# A Helical Minibinder on an Antitoxin's Toxin-Binding Domain: Reading the Interface One Mutation at a Time

The target is an antitoxin Xre/MbcA/ParS toxin-binding domain-containing protein from Pseudomonas. The binder is an 85-residue helical minibinder.

Target sequence: MAPSIANRAVLTALDRKPTEHLTHARIEELSELHVFLLVREGFELTDVQAMIALSELYSSSKLIERITGKPSRPKQGKVAESTTGRLSPIQSAIAFQYAKVLEHATTVFGTLRLAEEWLAKPCRRLDDQSPLDLAGNPVGFQVIENYLERIELGVYQ

Starting binder, the first baseline: NDLIEEFRRIAKRFGLKDEAEDFLRELRRMAGRFISDEEFQEILEVVIKRIKKNNKSKRYARRELRVAKYALLSIRRRRRRARRR

The predicted pose of the binder on its target:
């Protein structure tokens, strides 16, 4: 039985990894240049929101405000269909950092729940900062990615 | 109608009443403008099936509902642009 186009779109979205919500393709199939061009074009806000929705931690952390530098609009003061718009290249790069960290940490720790626990907790090796607090800065992002990489390698002495 | 009640019952069982009503609100806003009645039922059936079959915890069910909601908004955006042509 072949589902409708809309049905397939919902099913596909439910199975996507964090970066796939932003790029609409598996990251392994994209060159670094292609990712750069997507970031320069800018991600759709609804795609960033879909990525955030994958995670209880991200959903509760006002990540849109962190990415855009603007307060989220409250539901009562809403403008219907405030889903139009692309993030700037800088905002899109930050969104991609959050997506990469979530995806990488999930792989390293084995489950999303464990990745979220690590992301949320202050860590002595990070000067008592949480990994989530570092992920929105390019330098902090690199610190986090290096840390995750060391955890992966330490499993195989 | 029966499908909507089944969806609400399942969501209530998982303690996800607010998320379920949020999803239904967006789905109903799209009905007749951006999706057909048949698509409405198919989408709701898919979400119910995912929550029942692949999710034994509140955290997973909540994630499925939230992601499905933003998938609807993406569909609406694409179909709205197509209508303007």
């Amino acid at each position: 039985m072949a589902p409708s186009i809309a049905n397939r779109a919902v099913l596909t979205a439910l199975d996507r990894k964090p970066t796939e919500h932003l790029t609409h393709a598996r990251i392994e199939e994209l060159s670094e240049l292609h990712v750069f061009l997507l970031v320069r074009e800018g991600f759709e806000l609804t795609d960033v929101q879909a990525m955030i929705a994958l995670s209880e931690l991200y959903s509760s952390s006002k990540l849109i405000e962190r990415i855009t530098g603007k307060p989220s609009r409250p539901k009562q003061g809403k403008v219907a269909e405030s889903t139009t718009g692309r993030l700037s290249p800088i905002q899109s790069a930050i969104a991609f950092q959050y997506a990469k960290v979530l995806e990488h940490a999930t792989t390293v720790f084995g489950t999303l729940r464990l990745a979220e626990e690590w992301l949320a907790k202050p860590c002595r090796r990070l000067d008592d900062q949480s990994p989530l607090d570092l992920a929105g800065n390019p330098v902090g992002f690199q610190v986090i990615e290096n840390y995750l990489e060391r955890i992966e390698l330490g499993v195989y002495q | 109608n029966d499908l909507i009640e089944e969806f609400r019952r399942i969501a209530k069982r998982f303690g996800l009443k607010d998320e379920a009503e949020d999803f239904l609100r967006e789905l109903r806003r799209m009905a007749g403008r951006f999706i057909s009645d048949e698509e409405f039922q198919e989408i709701l059936e898919v979400v119910i099936k995912r929550i029942k079959k692949n999710n034994k915890s509140k955290r997973y069910a909540r994630r499925e509902l939230r992601v499905a909601k933003y998938a609807l908004l993406s569909i609406r955006r694409r179909r709205r642009r197509a209508r303007r042509r």

## The site

Two of the binder's helices did most of the work. Helix 3 lay along an early stretch of the target, from S4 to D15. There, binder E39, E42, I43 and V46 met target A6, N7, V10 and L11, while binder R50 packed against target L14 and paired its charge with target D15.

Helix 4 covered a second stretch, from target E44 to E56, and reached on to L112 and E116. Binder R59, R62 and R66 faced the acids E56 and E116. Binder V67 and Y70 sat over a greasy patch of L14, A50, A53 and L54. Binder R77 and R81 reached the acids E44 and D47.

No lab measurement stands behind any of this: the structures are modelled, and each effect was called from a prediction model's own scoring of the interface. Each step mutated the current baseline, and a mutation was kept only if the design was predicted to improve.

## Helix 4 from E56 to E44

Our model suggests that R66I/R77E does not affect recognition of the target. Binder R66 had a salt bridge with target E56, and I66 only grazed A53. Binder R77 had salt bridges with target E44 and D47 and a hydrogen bond to T46, whereas E77 made only slight contact with E44 and T84. Binder R59 also lost its salt bridge with E116, while L73 gained packing on T46. Perhaps the charge pairs at 66 and 77 contributed little here. The baseline stayed as it was.

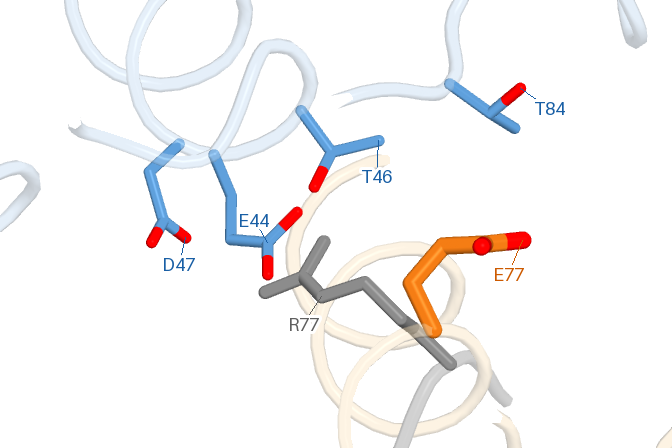
R77E on the binder, with the old side chain in gray, the new one in orange and target residues E44, T46, D47 and T84 in blue. Only one of the repeated predictions is pictured each time, with dashes for its possible hydrogen bonds; the discussion ignores those that don't recur across predictions.

The Y70Q/A71Y/I75L change seems to hurt, by the model's estimate. Binder Y70 had packed on target Q49, A50 and A53, A71 had lightly touched A13, and I75 had packed on A9. The mutated complex was not placed with confidence, so its new contacts can't be read. One plausible factor is that glutamine lacks the aromatic ring that tyrosine laid against the alanines. The three mutations were dropped together, and none can be blamed alone.

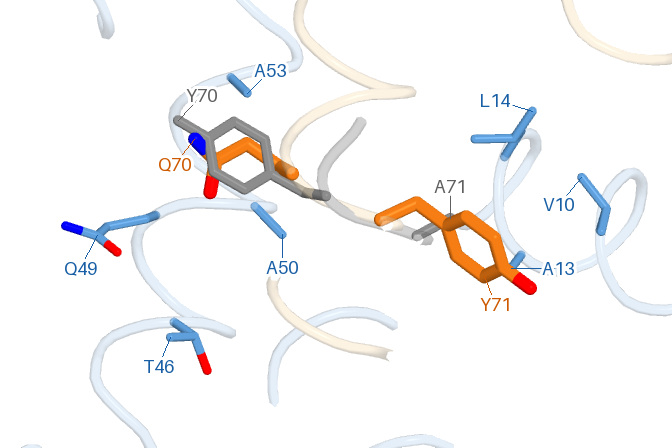
Y70Q and A71Y on the binder, shown with target residues V10, A13, L14, T46, Q49, A50 and A53.

Entry for R62Y/R81I; relative to the baseline, predicted binding deteriorates. Each arginine had a salt bridge, R62 with target E56 and R81 with target E44, though R81 also sat near the like charge of target R86. Again the model gave no trustworthy placement for the new side chains. Neither tyrosine nor isoleucine carries a charge, so lost pairing with the two acids may explain the drop. Both arginines remained in the baseline.

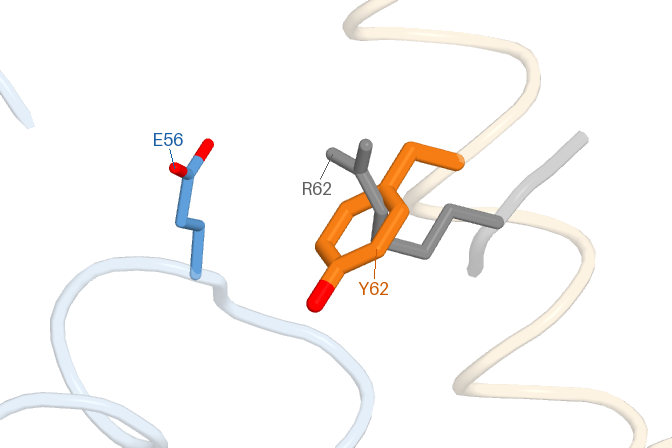
R62Y on the binder, shown with target residue E56.

## Helix 3 and the binder's outer positions

Consider D22Q/R80Y, which tends to worsen predicted binding. Binder D22, on helix 2, and R80, on helix 4, had no lasting contact with the target beforehand. The model was unsure of the mutated complex, so the contacts don't explain the result. It is a reminder that positions away from the interface aren't automatically free to change. The baseline was unchanged.

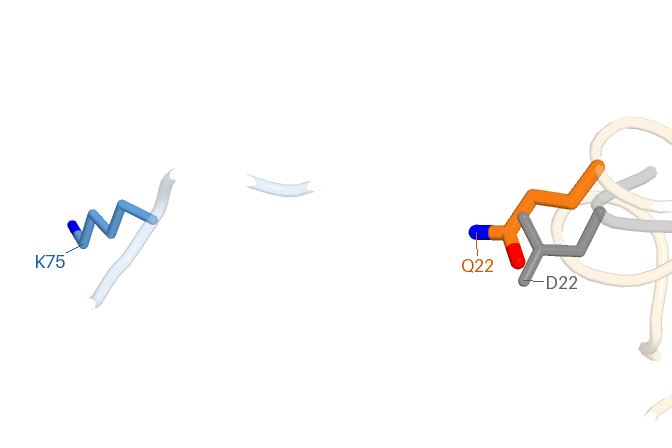
D22Q on the binder, shown with target residue K75.

Our model suggests that I43V/R78Q hinders recognition of the target. Binder I43, on helix 3, had packed on target V10, and R78, on helix 4, had made only light contact with A9. The new arrangement could not be read reliably. Valine is smaller than isoleucine, so weaker filling beside V10 is one possible reason, though R78Q changed in the same step. Neither mutation was carried forward.

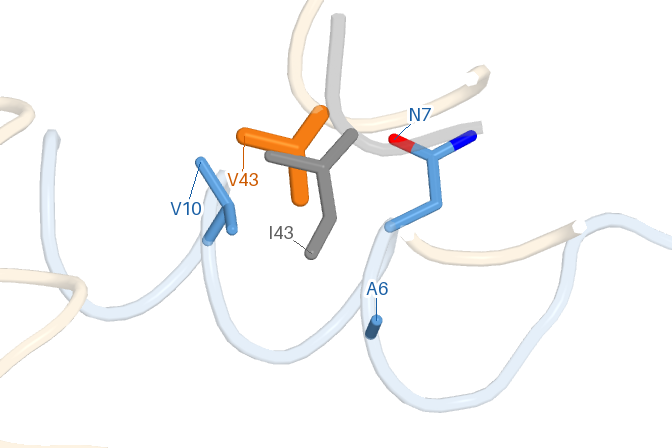
I43V on the binder, shown with target residues A6, N7 and V10.

The V47I/R50N change seems to hurt, according to the prediction. Binder V47 had no steady partner on the target. Binder R50 had two roles, packing on target L14 and forming a salt bridge with D15. No dependable pose came back for the mutant. Asparagine is polar but neutral, so it can't replace the charge pair with D15, which may be the cost. The baseline kept V47 and R50.

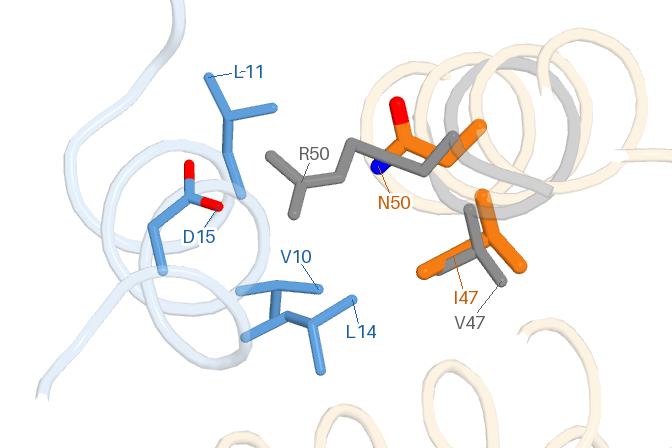
R50N and V47I on the binder, shown with target residues V10, L11, L14 and D15.

## The T46–D47 corner and the edges of the helices

Entry for E64T/R76N/R77Q; relative to the baseline, predicted binding improves, and by a wide margin. Binder E64 had only brushed target L14, while T64 packed against it. Position 76 had no steady contact before or after. Binder R77 gave up its salt bridges with target E44 and D47, but Q77 kept the hydrogen bond to T46 and added one to the backbone of T84. Binder E39 lost its packing on A6. A neutral, polar side chain appears to suit position 77 well, but the three mutations were never separated. All three entered the baseline.

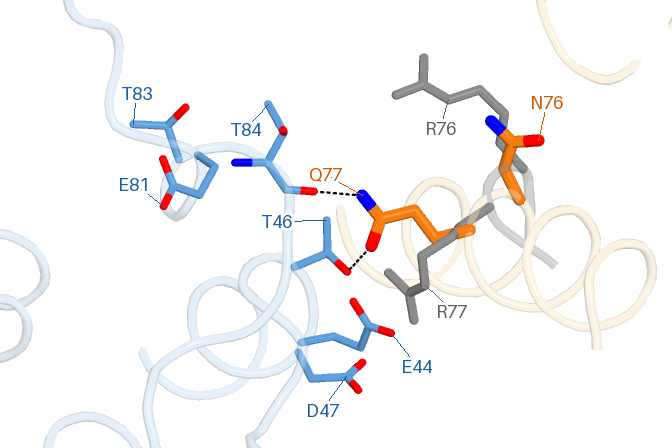
R77Q and R76N on the binder, shown with target residues E44, T46, D47, E81, T83 and T84.

Consider E39R/R59K, which tends to worsen predicted binding. On helix 3, R39 packed on target S4 just as E39 had. On helix 4, K59 still packed on target E56 but lost the salt bridge that R59 had made with E116. Binder L73 gained packing on T46, and Y70 lost its packing on A53. The missing pair with E116 is the likeliest visible cause, although E39R came with it. The baseline kept E39 and R59.

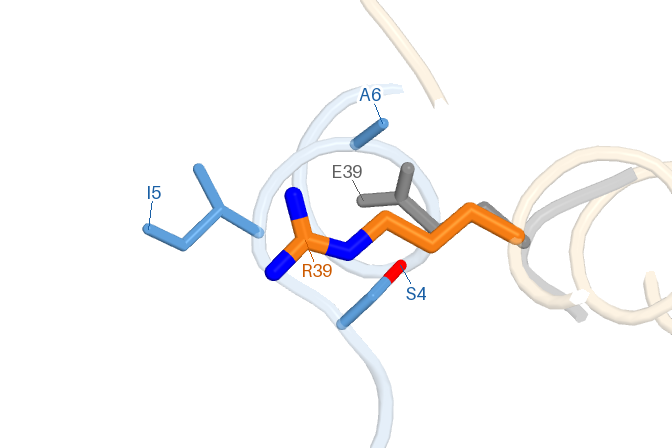
E39R on the binder, shown with target residues S4, I5 and A6.

Our model suggests that M30I/S74R enhances recognition of the target. Binder position 30, on helix 2, had no steady contact with either residue. Binder S74, on helix 4, had a hydrogen bond to target D47. R74 formed a salt bridge with D47 instead, and also packed on and hydrogen-bonded to H24. A positive charge beside an acid is a sensible reason for the gain, though M30I can't be ruled out as a contributor. Both mutations joined the baseline.

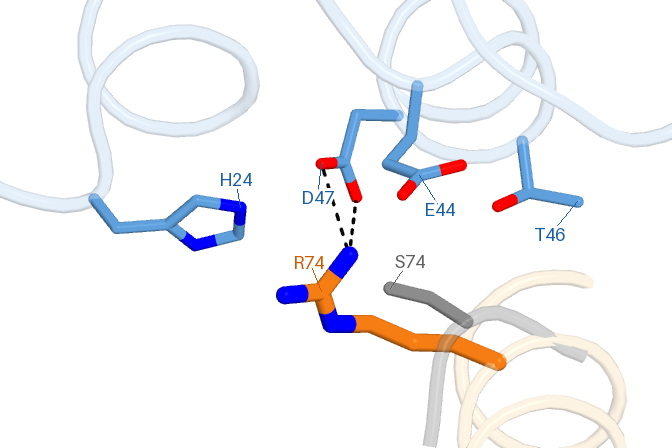
S74R on the binder, shown with target residues H24, E44, T46 and D47.

The E38Q/E42D/R74E change seems to hurt in the model's view. Binder position 38 had no steady contact before or after. On helix 3, E42 had used its backbone to hydrogen-bond to target N7, and D42 kept only a faint touch there. On helix 4, E74 lost everything R74 had made with H24 and D47, and placed a negative charge near the negative D47. That repulsion probably contributed. The baseline retained E38, E42 and R74.

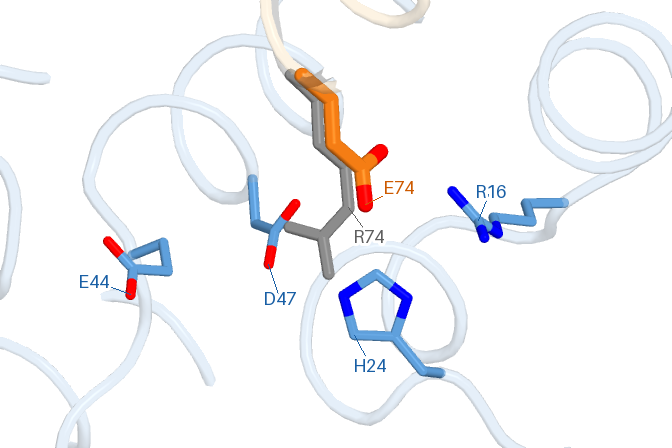
R74E on the binder, shown with target residues R16, H24, E44 and D47.

## The E56–E116 acids and the surface around L14

Entry for R59T/R62K/R66H; relative to the baseline, predicted binding deteriorates. T59 still packed on target E56 but lost the salt bridge with E116. K62 made only slight contact with E56, where R62 had formed a salt bridge. H66 touched A53 lightly, after R66 had lightly touched A53, E56 and S59. Binder E42 lost its backbone hydrogen bond to N7, and V67 its packing on L54. Weaker charge pairing with the target's acids is a reasonable inference, but the three mutations can't be told apart. All three arginines stayed.

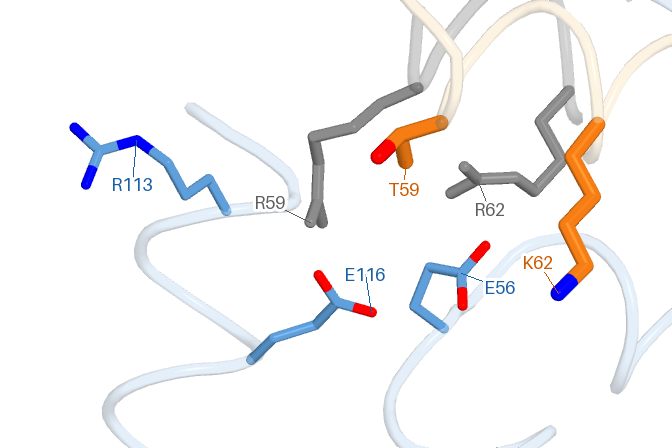
R59T and R62K on the binder, shown with target residues E56, R113 and E116.

Consider E42F/T64Y, which tends to worsen predicted binding severely. F42 packed on target N7 but lost the backbone hydrogen bond found there before. Y64 gained a good deal: packing on V10, A13 and L14, and a hydrogen bond to the backbone of V10. Binder Y60 and R63 also gained packing on L14. Meanwhile, binder R50 lost its packing on L14 and its salt bridge with D15, picking up a hydrogen bond to the backbone of L11, and A71 lost its packing on V10. Larger side chains may have cost more in disturbed neighbours than they gained in contact. The baseline kept E42 and T64.

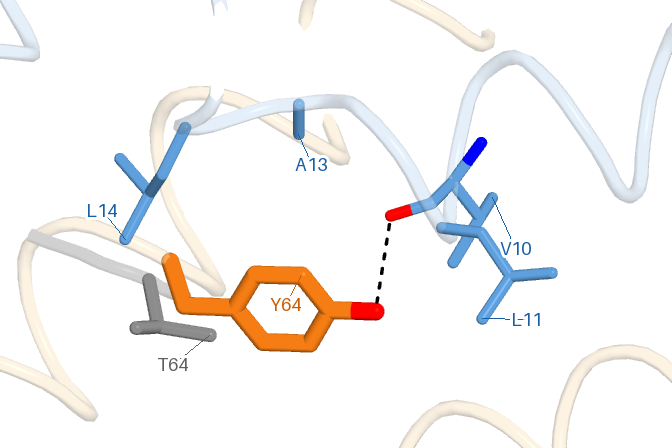
T64Y on the binder, shown with target residues V10, L11, A13 and L14.

## Helix 3 against N7, and V67 over the greasy patch

Our model suggests that V46S/R63K greatly enhances recognition of the target. Binder V46, on helix 3, had packed on target L11. S46 gave that up for a hydrogen bond to N7. Binder E42 exchanged its backbone hydrogen bond to N7 for side-chain hydrogen bonds to N7 and to the backbone of S4, and I43 gained packing on N7. On helix 4, K63 packed on L54 as R63 had. Matching polar N7 with a small polar side chain may account for the gain, but R63K was never tested apart from V46S. Both became part of the baseline.

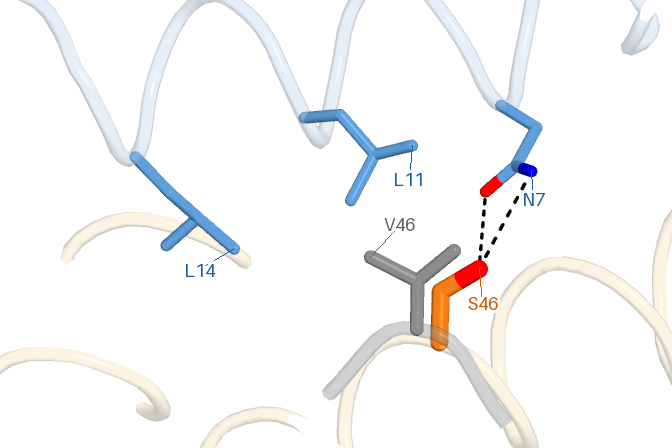
V46S on the binder, shown with target residues N7, L11 and L14.

The I35L/S57D/V67I change seems to do nothing, as far as the model can tell. Binder L35, in a loop, grazed target A6 as I35 had, and position 57 had no steady contact with either residue. On helix 4, V67 packed on A13, L14, A53 and L54. I67 kept all four and added H21 and A50. Binder R66 also gained packing on A53. Valine and isoleucine are both greasy and close in size, which fits the flat result. The baseline was left alone.

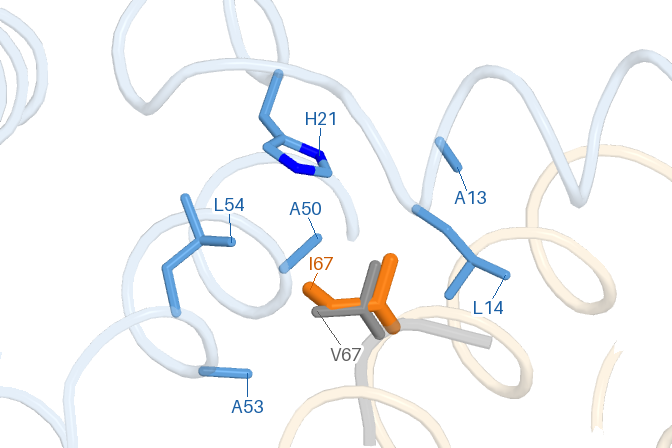
V67I on the binder, made alongside I35L and S57D, shown with target residues A13, L14, H21, A50, A53 and L54.

Entry for E38R/V67I; relative to the baseline, predicted binding persists essentially unchanged. R38, on helix 3, packed on target M1, where E38 had touched nothing steadily. I67 made the same added contacts with H21 and A50. Binder I43 gained packing on V10, but E42 lost its hydrogen bond to N7. That loss may have offset the new packing. Neither mutation was adopted.

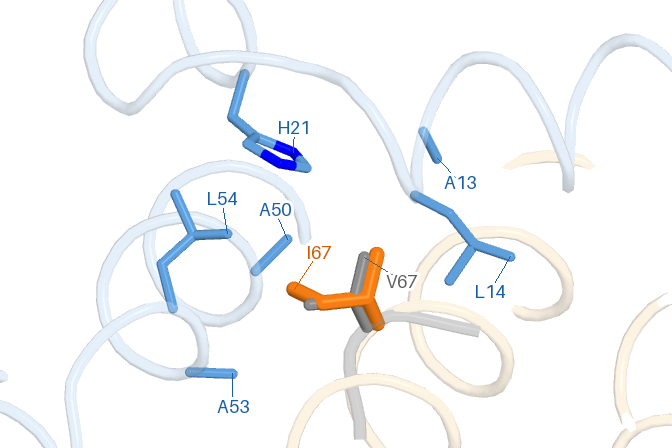
V67I on the binder, made alongside E38R, shown with target residues A13, L14, H21, A50, A53 and L54.

Consider V67I/N76E, which tends to leave predicted binding alone. I67 again reached H21 and A50, and E76 had no steady contact, just like N76. Binder E39 gained packing on A6, and I43 on V10. The contacts don't show why these additions brought no benefit. The baseline kept V67 and N76.

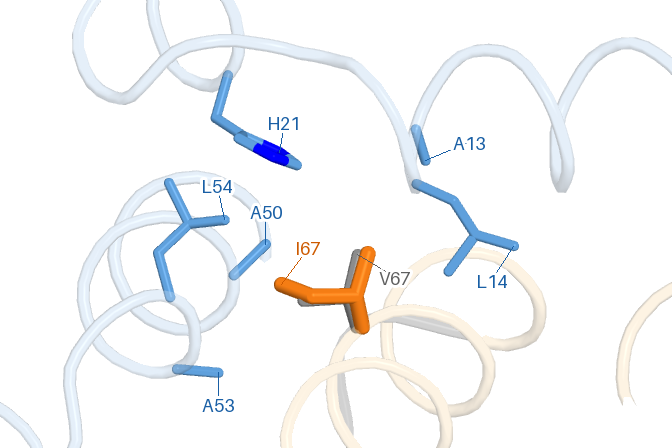
V67I on the binder, made alongside N76E, shown with target residues A13, L14, H21, A50, A53 and L54.

Our model suggests that S46Q/R50W/A68T strongly hinders recognition of the target. Q46 packed on target L11 but lost the hydrogen bond S46 had made to N7. W50 packed on V10, L11 and L14 but lost R50's salt bridge with D15. On helix 4, T68 packed on V10, which A68 had only touched. Binder E39 and R66 gained contacts with A6, A53 and E56, while E42 lost its hydrogen bond to and packing on N7, and I43 its packing on A6. The lost polar and charged partners probably outweighed the added packing, though the mutations were not separated. None was kept.

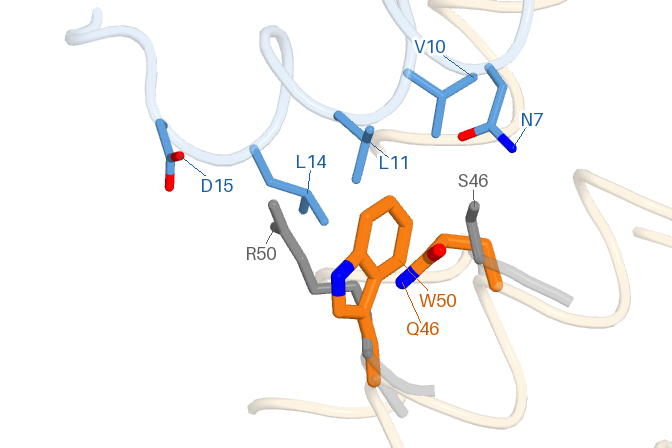
R50W and S46Q on the binder, shown with target residues N7, V10, L11, L14 and D15.

The best design overall is therefore the baseline set by V46S/R63K, which also carries E64T, R76N, R77Q, M30I and S74R. It is predicted to bind far better than the starting binder.

Final binder: NDLIEEFRRIAKRFGLKDEAEDFLRELRRIAGRFISDEEFQEILESVIKRIKKNNKSKRYARKTLRVAKYALLRINQRRRRARRR

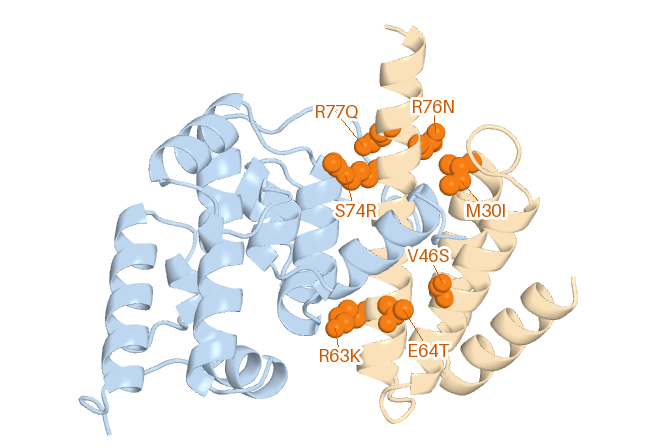
The whole final complex, with the target in pale blue, the binder in pale orange and the side chains that differ from the start as orange spheres.

## What this target wants from a binder

The predictions favor arginine opposite the target's acids, at selected positions. Binder R50 faces D15, R59 faces E116, R62 faces E56 and R74 faces D47. Every replacement tried at 50, 59 and 62 came in a step predicted to be worse, as did R74E, though always with other mutations. R81 beside E44 rests on a single such step. Charge was not always needed: R66I/R77E made no difference, and glutamine at 77 arrived with a large predicted gain.

Near N7 on the target, they favor small and polar at binder position 46, where serine did well and glutamine did not, and glutamate at 42, where aspartate and phenylalanine both came with losses.

Over L14, A50, A53 and L54, they favor a modest greasy residue at 67, with valine and isoleucine about equal, and the aromatic Y70, tested only once. At 64, threonine looks preferable to tyrosine.

What to avoid is a negative charge at 74, and bulky side chains at 42, 50 and 64 that win packing while polar or charged partners are lost. More contact did not reliably mean better predicted binding. Since most mutations were tested in company, these are leanings to test one at a time, and whether any of the designs really binds remains unknown.